# Designing a minibinder against dihydrofolate reductase

The target is dihydrofolate reductase: MPSNTGITATGAIPIRAAIVAMSANRVIGQAGGLPWHYPEDLKRFKRLTLDTTIIMGRRTWESIGSKALPGRQNKVITRTILNHVPCFSSVQAALDSCSGDIWFIGGAQLYIEALKYCNFVDVTWVPDQVEGENLVYFPELDRSLWDAGPRLAFATDPRLACQRFTRR

The starting minibinder is: MSEEERAQAELEEDLALAAFYRWENLRILGRTDEQAREKIRARPGFQKATPEQLERIFARLDEMIAASQ

The predicted pose of the binder on its target:
Amino acid sequence: MPSNTGITATGAIPIRAAIVAMSANRVIGQAGGLPWHYPEDLKRFKRLTLDTTIIMGRRTWESIGSKALPGRQNKVITRTILNHVPCFSSVQAALDSCSGDIWFIGGAQLYIEALKYCNFVDVTWVPDQVEGENLVYFPELDRSLWDAGPRLAFATDPRLACQRFTRR
Amino acid sequence: MSEEERAQAELEEDLALAAFYRWENLRILGRTDEQAREKIRARPGFQKATPEQLERIFARLDEMIAASQ
Repeated sequence: MPSNTGITATGAIPIRAAIVAMSANRVIGQAGGLPWHYPEDLKRFKRLTLDTTIIMGRRTWESIGSKALPGRQNKVITRTILNHVPCFSSVQAALDSCSGDIWFIGGAQLYIEALKYCNFVDVTWVPDQVEGENLVYFPELDRSLWDAGPRLAFATDPRLACQRFTRR
Repeated sequence: MSEEERAQAELEEDLALAAFYRWENLRILGRTDEQAREKIRARPGFQKATPEQLERIFARLDEMIAASQ
């Protein structure tokens, strides 16, 4: 179990979480992009992540235009040196540099590595059925380790639902 | 209502909704209502708000919490 050395000024243990939108069969991407566009999910993502640290893999950094999302600390897991963004060779190294709430925002390889450090997963379920080649998946959550919360429809777009998963 | 007043009301509603989403997640993670509210109030994004704006935002948060019960 990773140690929690990032206690905030309030004395509370910080959030260490993954946030992800996915289809029922856990698709999170296809061939270099997202296979959908849901503005209400993007608004929710922003609302949750502002004033926090977001951690992402290099491909995700490139997919957002290699430009920091404003109002958040941006950190990238990569073995290459990137200009104008802090880079780390491992999830543990990135976490060691953090002192507040943390959201892992993708991609798939990052989620696979990061979930063992997370106490929380925030999922948006999208209605799309995505098939074809070059699909990218969110790792299956082991139900012996994760408790599923209720599925709650978005008030502003009932095609979408959120579901939170907490570490047992 | 002026355009400036409408824009301010929309911003306050957006901040209240952001606070509500965070409150939900903190409550699910086992924080008390008081602990969750304290953490939300300490956000850097609220440092620019006047005391009156914060009162309105948290009153709106109270309504969202009550409606969710």

All structures and binding outcomes here are computational predictions, and none has been measured.

## 1. Aspartate 14 to asparagine

The binder's Asp14, on its first helix, forms a salt bridge with the target's Arg47. Can a neutral amide take its place?

The mutation is predicted to impair binding severely, and the complex can no longer be placed reliably. Asparagine has nearly the same shape, so the lost negative charge is the likely cause.

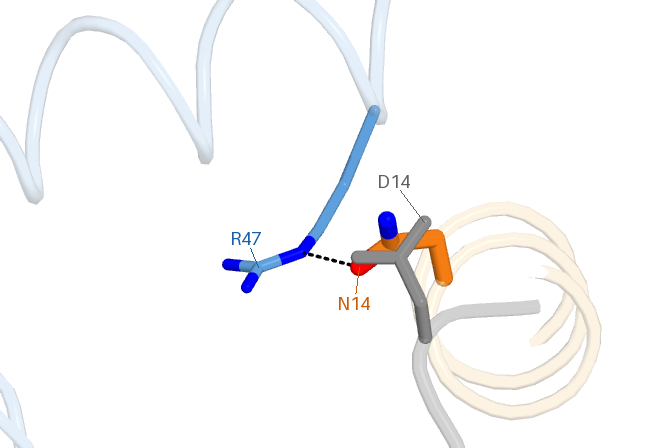
Aspartate 14 to asparagine beside Arg47, with the old side chain gray, the new one orange and the target blue. Only one of the repeated predictions is pictured each time, with dashes for its possible hydrogen bonds; the text follows the consensus of the predictions, so the two can differ.

## 2. Leucine 61 to phenylalanine

Leu61, on the binder's fourth helix, has no lasting contact with the target. What does an aromatic ring do here?

Predicted binding is essentially unchanged. Phe61 also stays clear of the target, which probably explains the indifference, and leucine is kept.

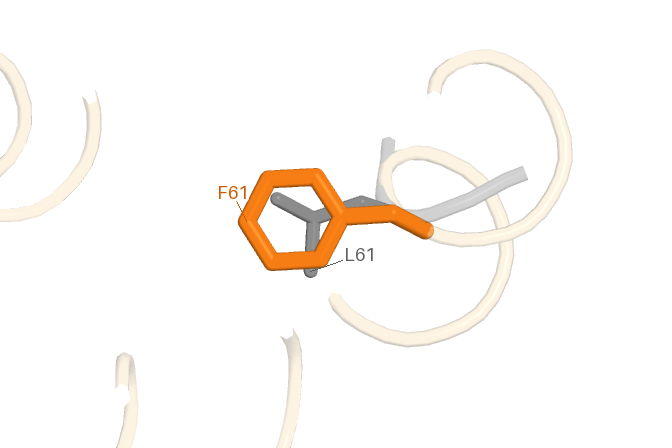
Leucine 61 to phenylalanine, with no target residue close enough to draw.

## 3. Arginine 43 to glutamate

From a binder loop, Arg43 makes a salt bridge to the target's Asp51. What happens when its charge is reversed?

By the model, this design is far less likely to bind, and no dependable arrangement emerges. Glutamate presumably turns attraction to Asp51 into repulsion.

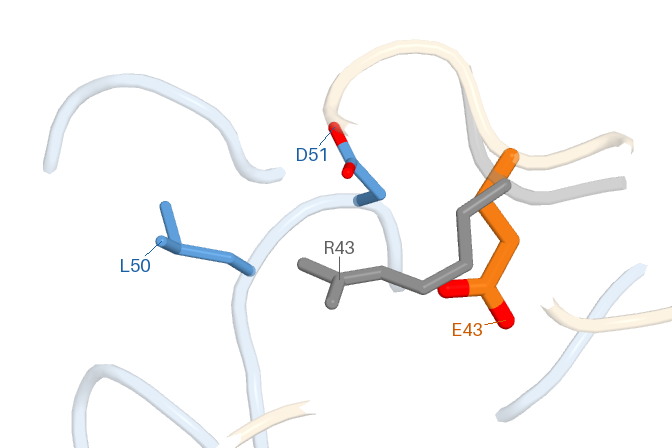
Arginine 43 to glutamate near the target's Leu50 and Asp51.

## 4. Asparagine 25 to serine

Asn25, on the binder's first helix, rests against the target's Phe120 and hydrogen bonds to its Asp122 and Arg164. How does a smaller polar residue fare?

Serine is predicted to improve binding, making this the best design so far. It gives up Asp122, keeps Phe120 and Arg164, and also touches the target's Ile15. The binder's Ile28 gains contact with Phe120, while its Arg22 loses its hold on the target's Arg47 and Leu48. A smaller side chain may let the helix settle closer to the hydrophobic surface.

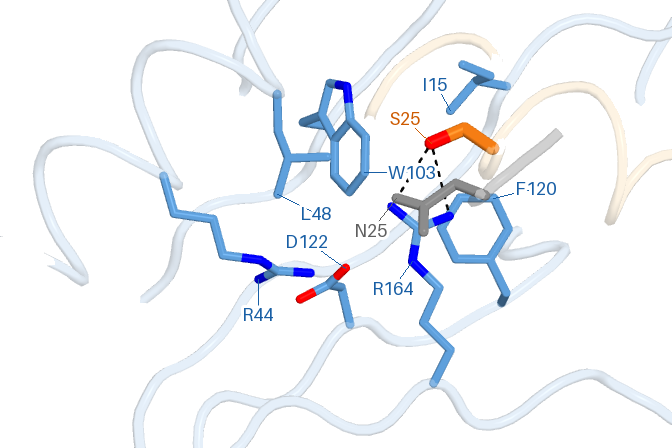
Asparagine 25 to serine among target residues including Ile15, Phe120, Asp122 and Arg164.

## 5. Tyrosine 21 to tryptophan

With Ser25 carried forward, the binder's Tyr21 lies against the target's Arg44, Arg47 and Leu48. Does a larger ring suit this spot?

Tryptophan is predicted to destabilize the complex greatly. The binder shifts, and Trp21 meets the target's Leu152, Cys162, Gln163 and Arg164 instead. The larger ring probably fits poorly where tyrosine sits.

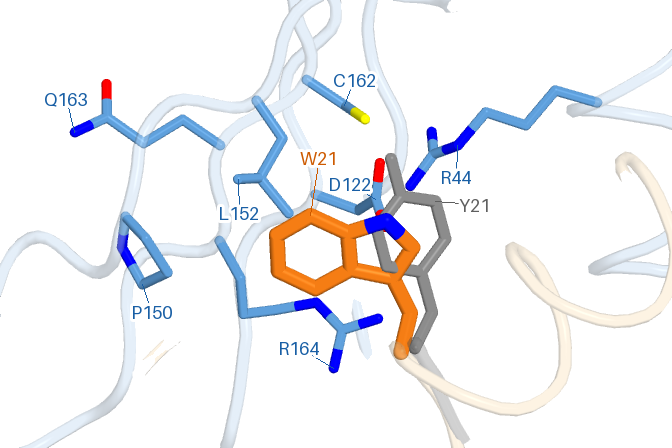
Tyrosine 21 to tryptophan near the target's Leu152, Cys162, Gln163 and Arg164, with the old binder laid onto the new pose.

## 6. Isoleucine 28 to valine and leucine 29 to phenylalanine

The binder's Ile28 touches the target's Phe120, Arg164 and Thr166, while its Leu29 contacts target residues Ile13, Pro14, Ile15 and Asn119. Can one shrink while the other grows?

Together the mutations are predicted to impair binding sharply, leaving the binder's position uncertain. Valine may leave a gap or phenylalanine may crowd the surface, but their effects cannot be separated.

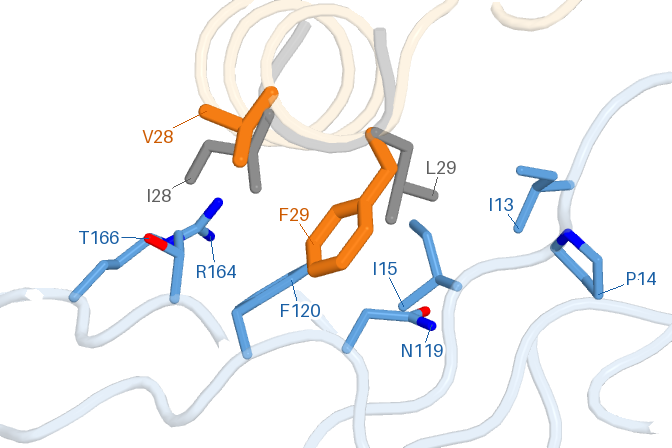
Isoleucine 28 to valine and leucine 29 to phenylalanine, laid onto the earlier pose near the target's Ile15, Asn119 and Phe120.

## 7. Tyrosine 21 to glutamine and arginine 43 to tyrosine

The binder's Tyr21 covers the target's Arg44, Arg47 and Leu48, and its Arg43 pairs with the target's Asp51. What follows from replacing both?

The model finds binding much less likely. Gln21 only grazes the target, and Tyr43 trades the salt bridge for a hydrogen bond to the target's Asp101. Losing the ring, the charge or both could be responsible.

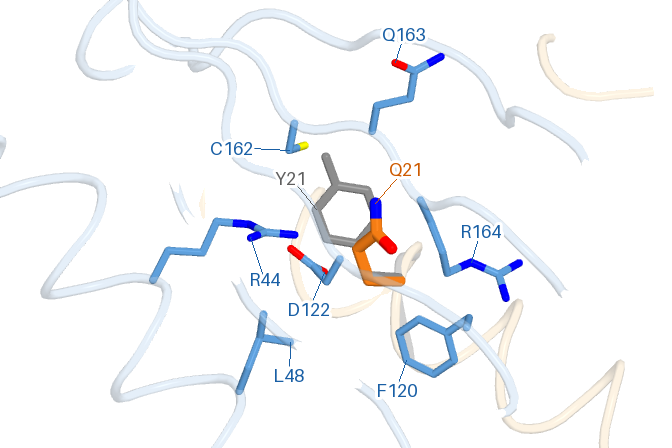
Tyrosine 21 to glutamine near the target's Arg44, Leu48 and Arg164, with the old binder laid onto the new pose.

## 8. Proline 44 to glutamate

Pro44 opens the binder's third helix and sits against the target's Asp51. Is glutamate at home here?

It is predicted to destabilize the complex badly, with no clear docking position. A negative charge beside Asp51 is a plausible cause, as is the loss of proline's rigidity.

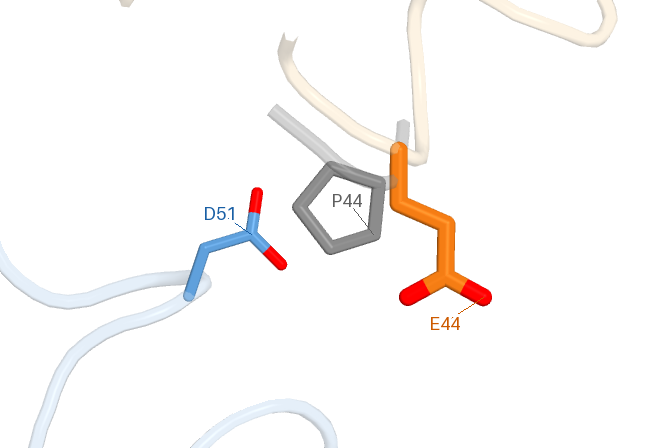
Proline 44 to glutamate beside the target's Asp51.

## 9. Serine 25 to arginine

The binder's Ser25 nestles against the target's Ile15 and Phe120 and hydrogen bonds to its Arg164. How does a long, charged side chain compare?

Arginine makes the design far less likely to bind, by the model, which finds no trustworthy placement. It probably overfills a tight space and brings positive charge near Arg164.

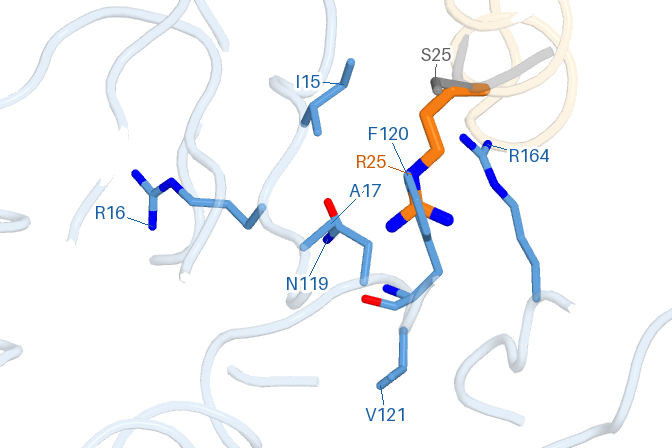
Serine 25 to arginine, laid onto the earlier pose near the target's Ile15, Phe120 and Arg164.

## 10. Lysine 39 to arginine

Lys39, on the binder's second helix, forms a salt bridge with the target's Asp101. Does the kind of positive group matter?

The predicted complex is about as stable as before. Arg39 makes the same salt bridge, suggesting that either residue serves, and lysine stays.

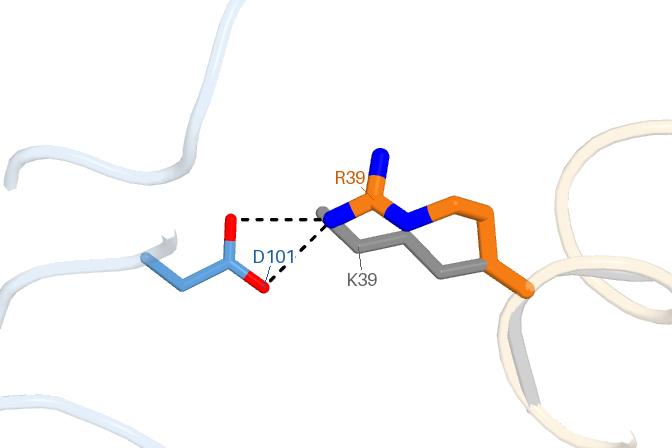
Lysine 39 to arginine beside the target's Asp101.

## 11. Aspartate 14 to tyrosine and leucine 17 to proline

The binder's Asp14 and Leu17 both meet the target's Arg47, through a salt bridge and packing respectively. What do these replacements do?

The pair is predicted to impair binding heavily, and the docking becomes unreliable. Tyrosine removes the charge and proline tends to break helices, so either could be enough.

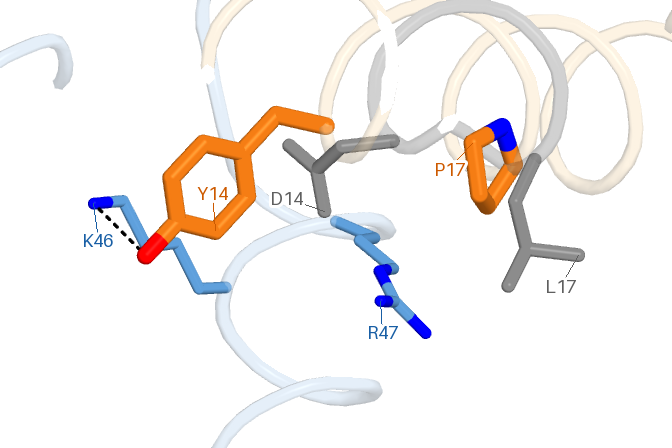
Aspartate 14 to tyrosine and leucine 17 to proline near the target's Lys46 and Arg47.

## 12. Arginine 43 to asparagine

The binder's Arg43 still pairs with the target's Asp51. Can a neutral hydrogen bond donor stand in?

Binding is again much less likely, by the model, and the binder finds no settled position. Asparagine brings no charge repulsion, which suggests that arginine's own charge and reach matter.

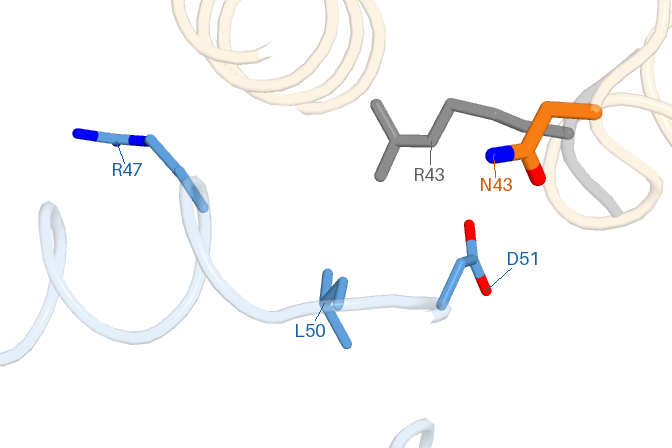
Arginine 43 to asparagine, laid onto the earlier pose near the target's Arg47, Leu50 and Asp51.

## 13. Alanine 18 to proline

Ala18, midway along the binder's first helix, touches the target's Arg47. How does proline behave here?

The mutation is predicted to destabilize the complex severely, leaving its geometry in doubt. Proline cannot donate a backbone hydrogen bond and probably distorts the helix that carries much of the interface.

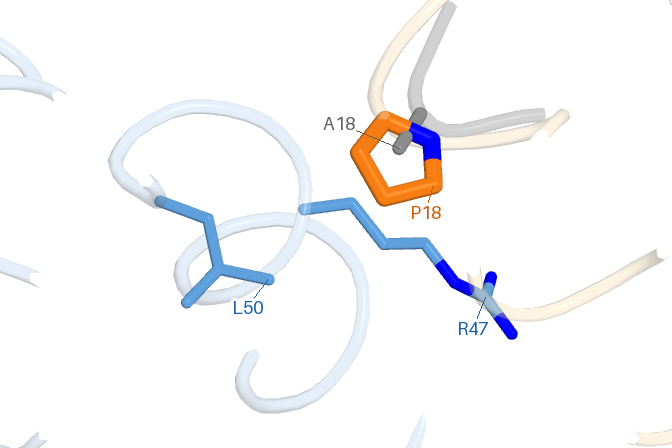
Alanine 18 to proline near the target's Arg47 and Leu50.

## 14. Leucine 17 to arginine

The binder's Leu17 leans on the target's Arg47. What happens when one arginine faces another?

The design is about as likely to bind as before, by the model, and leucine is retained. Arg17 still lies against Arg47 despite their like charges. Its flexible chain may preserve the packing while water softens the repulsion.

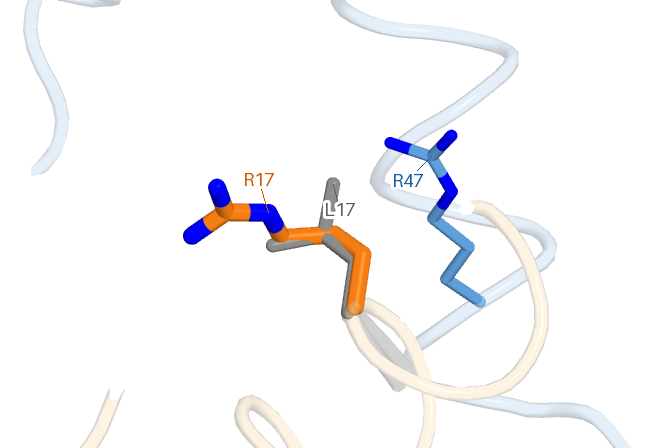
Leucine 17 to arginine beside the target's Arg47.

## 15. Tyrosine 21 to aspartate and glutamate 24 to methionine

The binder's Tyr21 contacts the target's Arg44, Arg47 and Leu48, while its Glu24 now only brushes the target's Arg164. Does an acid at 21 with a hydrophobic residue at 24 suit these neighbors?

The combination is predicted to impair binding greatly. Asp21 forms salt bridges with Arg44 and Arg47, and Met24 touches the target's Leu152 and Arg164. However, the binder's Asp14 loses its bridge to Arg47, and its Arg22 and Leu26 also lose contacts. The new pairings seem not to repay these losses and the missing ring, though neither mutation is tested alone.

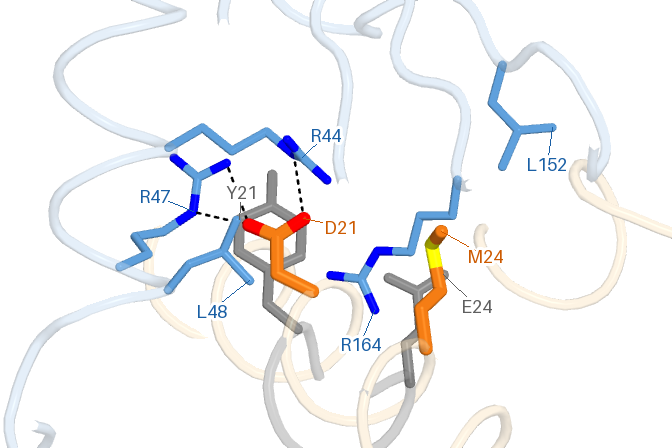
Tyrosine 21 to aspartate and glutamate 24 to methionine near the target's Arg44, Arg47, Leu152 and Arg164.

## 16. Arginine 22 to tyrosine and glutamate 55 to arginine

The binder's Arg22 hydrogen bonds to the backbone of the target's Leu50, while Glu55, on the binder's fourth helix, makes no lasting target contact. How do these mutations fare together?

They are predicted to destabilize the complex strongly. Tyr22 touches the target's Ile15 and hydrogen bonds to its Asp101, and Arg55 stays away from the target. The binder's Lys39 and Arg43 lose their salt bridges, which may contribute, but the contacts do not show which mutation is responsible.

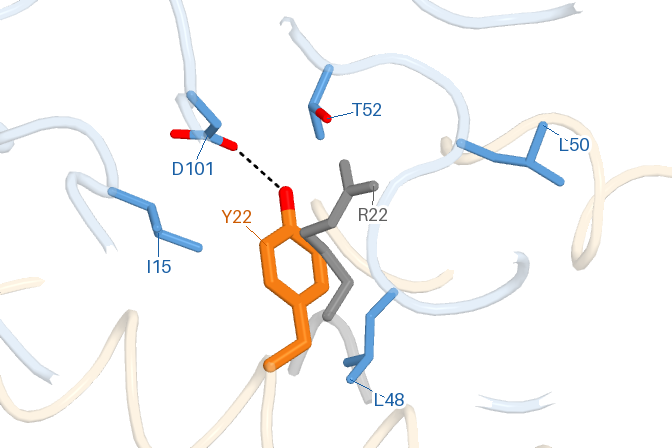
Arginine 22 to tyrosine near the target's Ile15, Leu50 and Asp101.

## 17. Isoleucine 28 to leucine

The binder's Ile28 lies against the target's Phe120, Arg164 and Thr166. Does moving the side chain's branch make a difference?

Leucine is predicted to stabilize the complex, giving the best design so far. It keeps Phe120 and Thr166 but leaves Arg164, and the binder's Ser25 parts from Phe120. The contacts do not explain the gain, though leucine's stronger preference for helices may help.

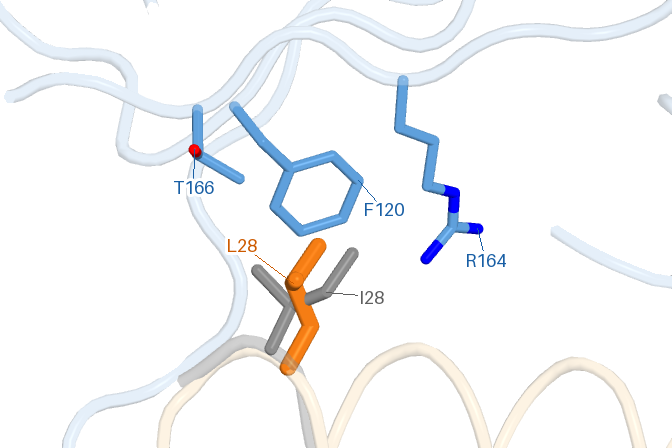
Isoleucine 28 to leucine near the target's Phe120, Arg164 and Thr166.

## 18. Arginine 22 to tyrosine and glycine 45 to serine

With Leu28 carried forward, the binder's Arg22 still bonds to the backbone of the target's Leu50. Gly45, on the binder's third helix, only skims the target's Asp51. What does this pairing bring?

It is predicted to improve binding and becomes the best design so far. Tyr22 again meets the target's Ile15 and Asp101, while Ser45 touches Leu50 and hydrogen bonds to Asp51 through both backbone and side chain. The binder's Arg43 gives up its bridge to Asp51 but rests against it and bonds to Leu50's backbone.

A closer grip on this target loop may explain the gain. Still, Tyr22 also appears in the poorly scoring design 16, and neither mutation can be credited alone.

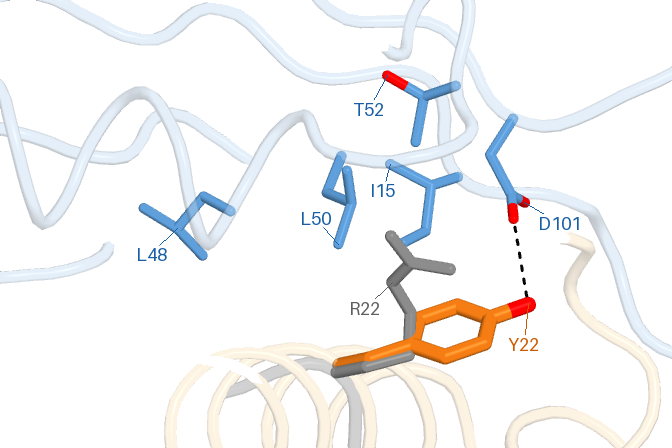
Arginine 22 to tyrosine near the target's Ile15, Leu50 and Asp101.

## 19. Alanine 18 to leucine

With Tyr22 and Ser45 in place, the binder's Ala18 still touches the target's Arg47. What does a larger hydrophobic residue do?

By the model, the design is less likely to bind, so alanine stays. Leu18 contacts the target's Leu50 instead, and the binder's Ser45 loses that contact. The binder's Arg43 also switches its salt bridge from the target's Asp101 back to Asp51. The added bulk probably disturbs the fit around this loop.

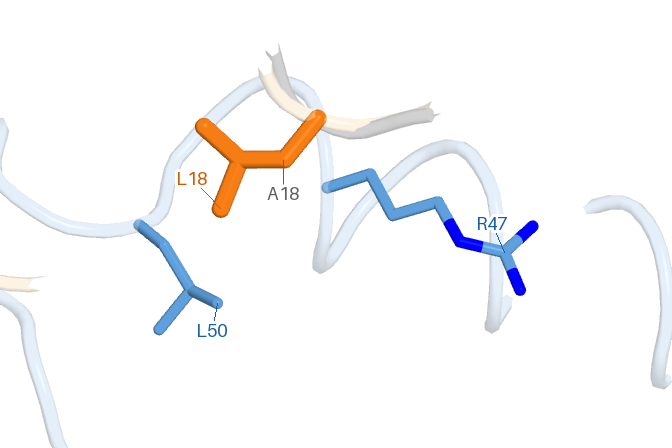
Alanine 18 to leucine near the target's Arg47 and Leu50.

## What the target wants

Design 18 is the best overall. It carries Tyr22, Ser25, Leu28 and Ser45, and is predicted to bind far better than the start, with a confidently modelled interface.

Its sequence is: MSEEERAQAELEEDLALAAFYYWESLRLLGRTDEQAREKIRARPSFQKATPEQLERIFARLDEMIAASQ

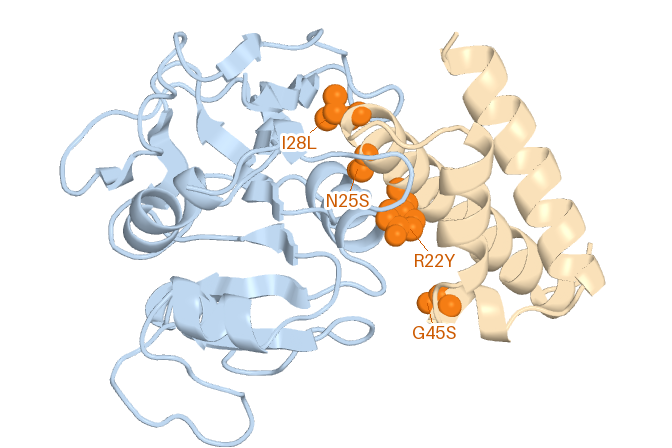
The final complex, with the target pale blue, the binder pale orange and side chains that differ from the start as orange spheres.

Around the target's Arg44, Arg47 and Leu48, the predictions favor a binder helix with a negative charge at 14, a small alanine at 18 and tyrosine at 21. Position 17 accepts leucine or arginine. Along the target's Ile15, Phe120 and Thr166, they favor a small polar residue at binder position 25, bonded to the target's Arg164, with leucines at 28 and 29.

At the target's Leu50, Asp51 and Asp101, they favor the binder's Arg43 and Pro44, along with Tyr22 and Ser45 as a pair.

The predictions argue against prolines within the binder's first helix, extra bulk at 18, 21 or 25, removing the charge at 14 or 43, and placing acids beside the target's Asp51.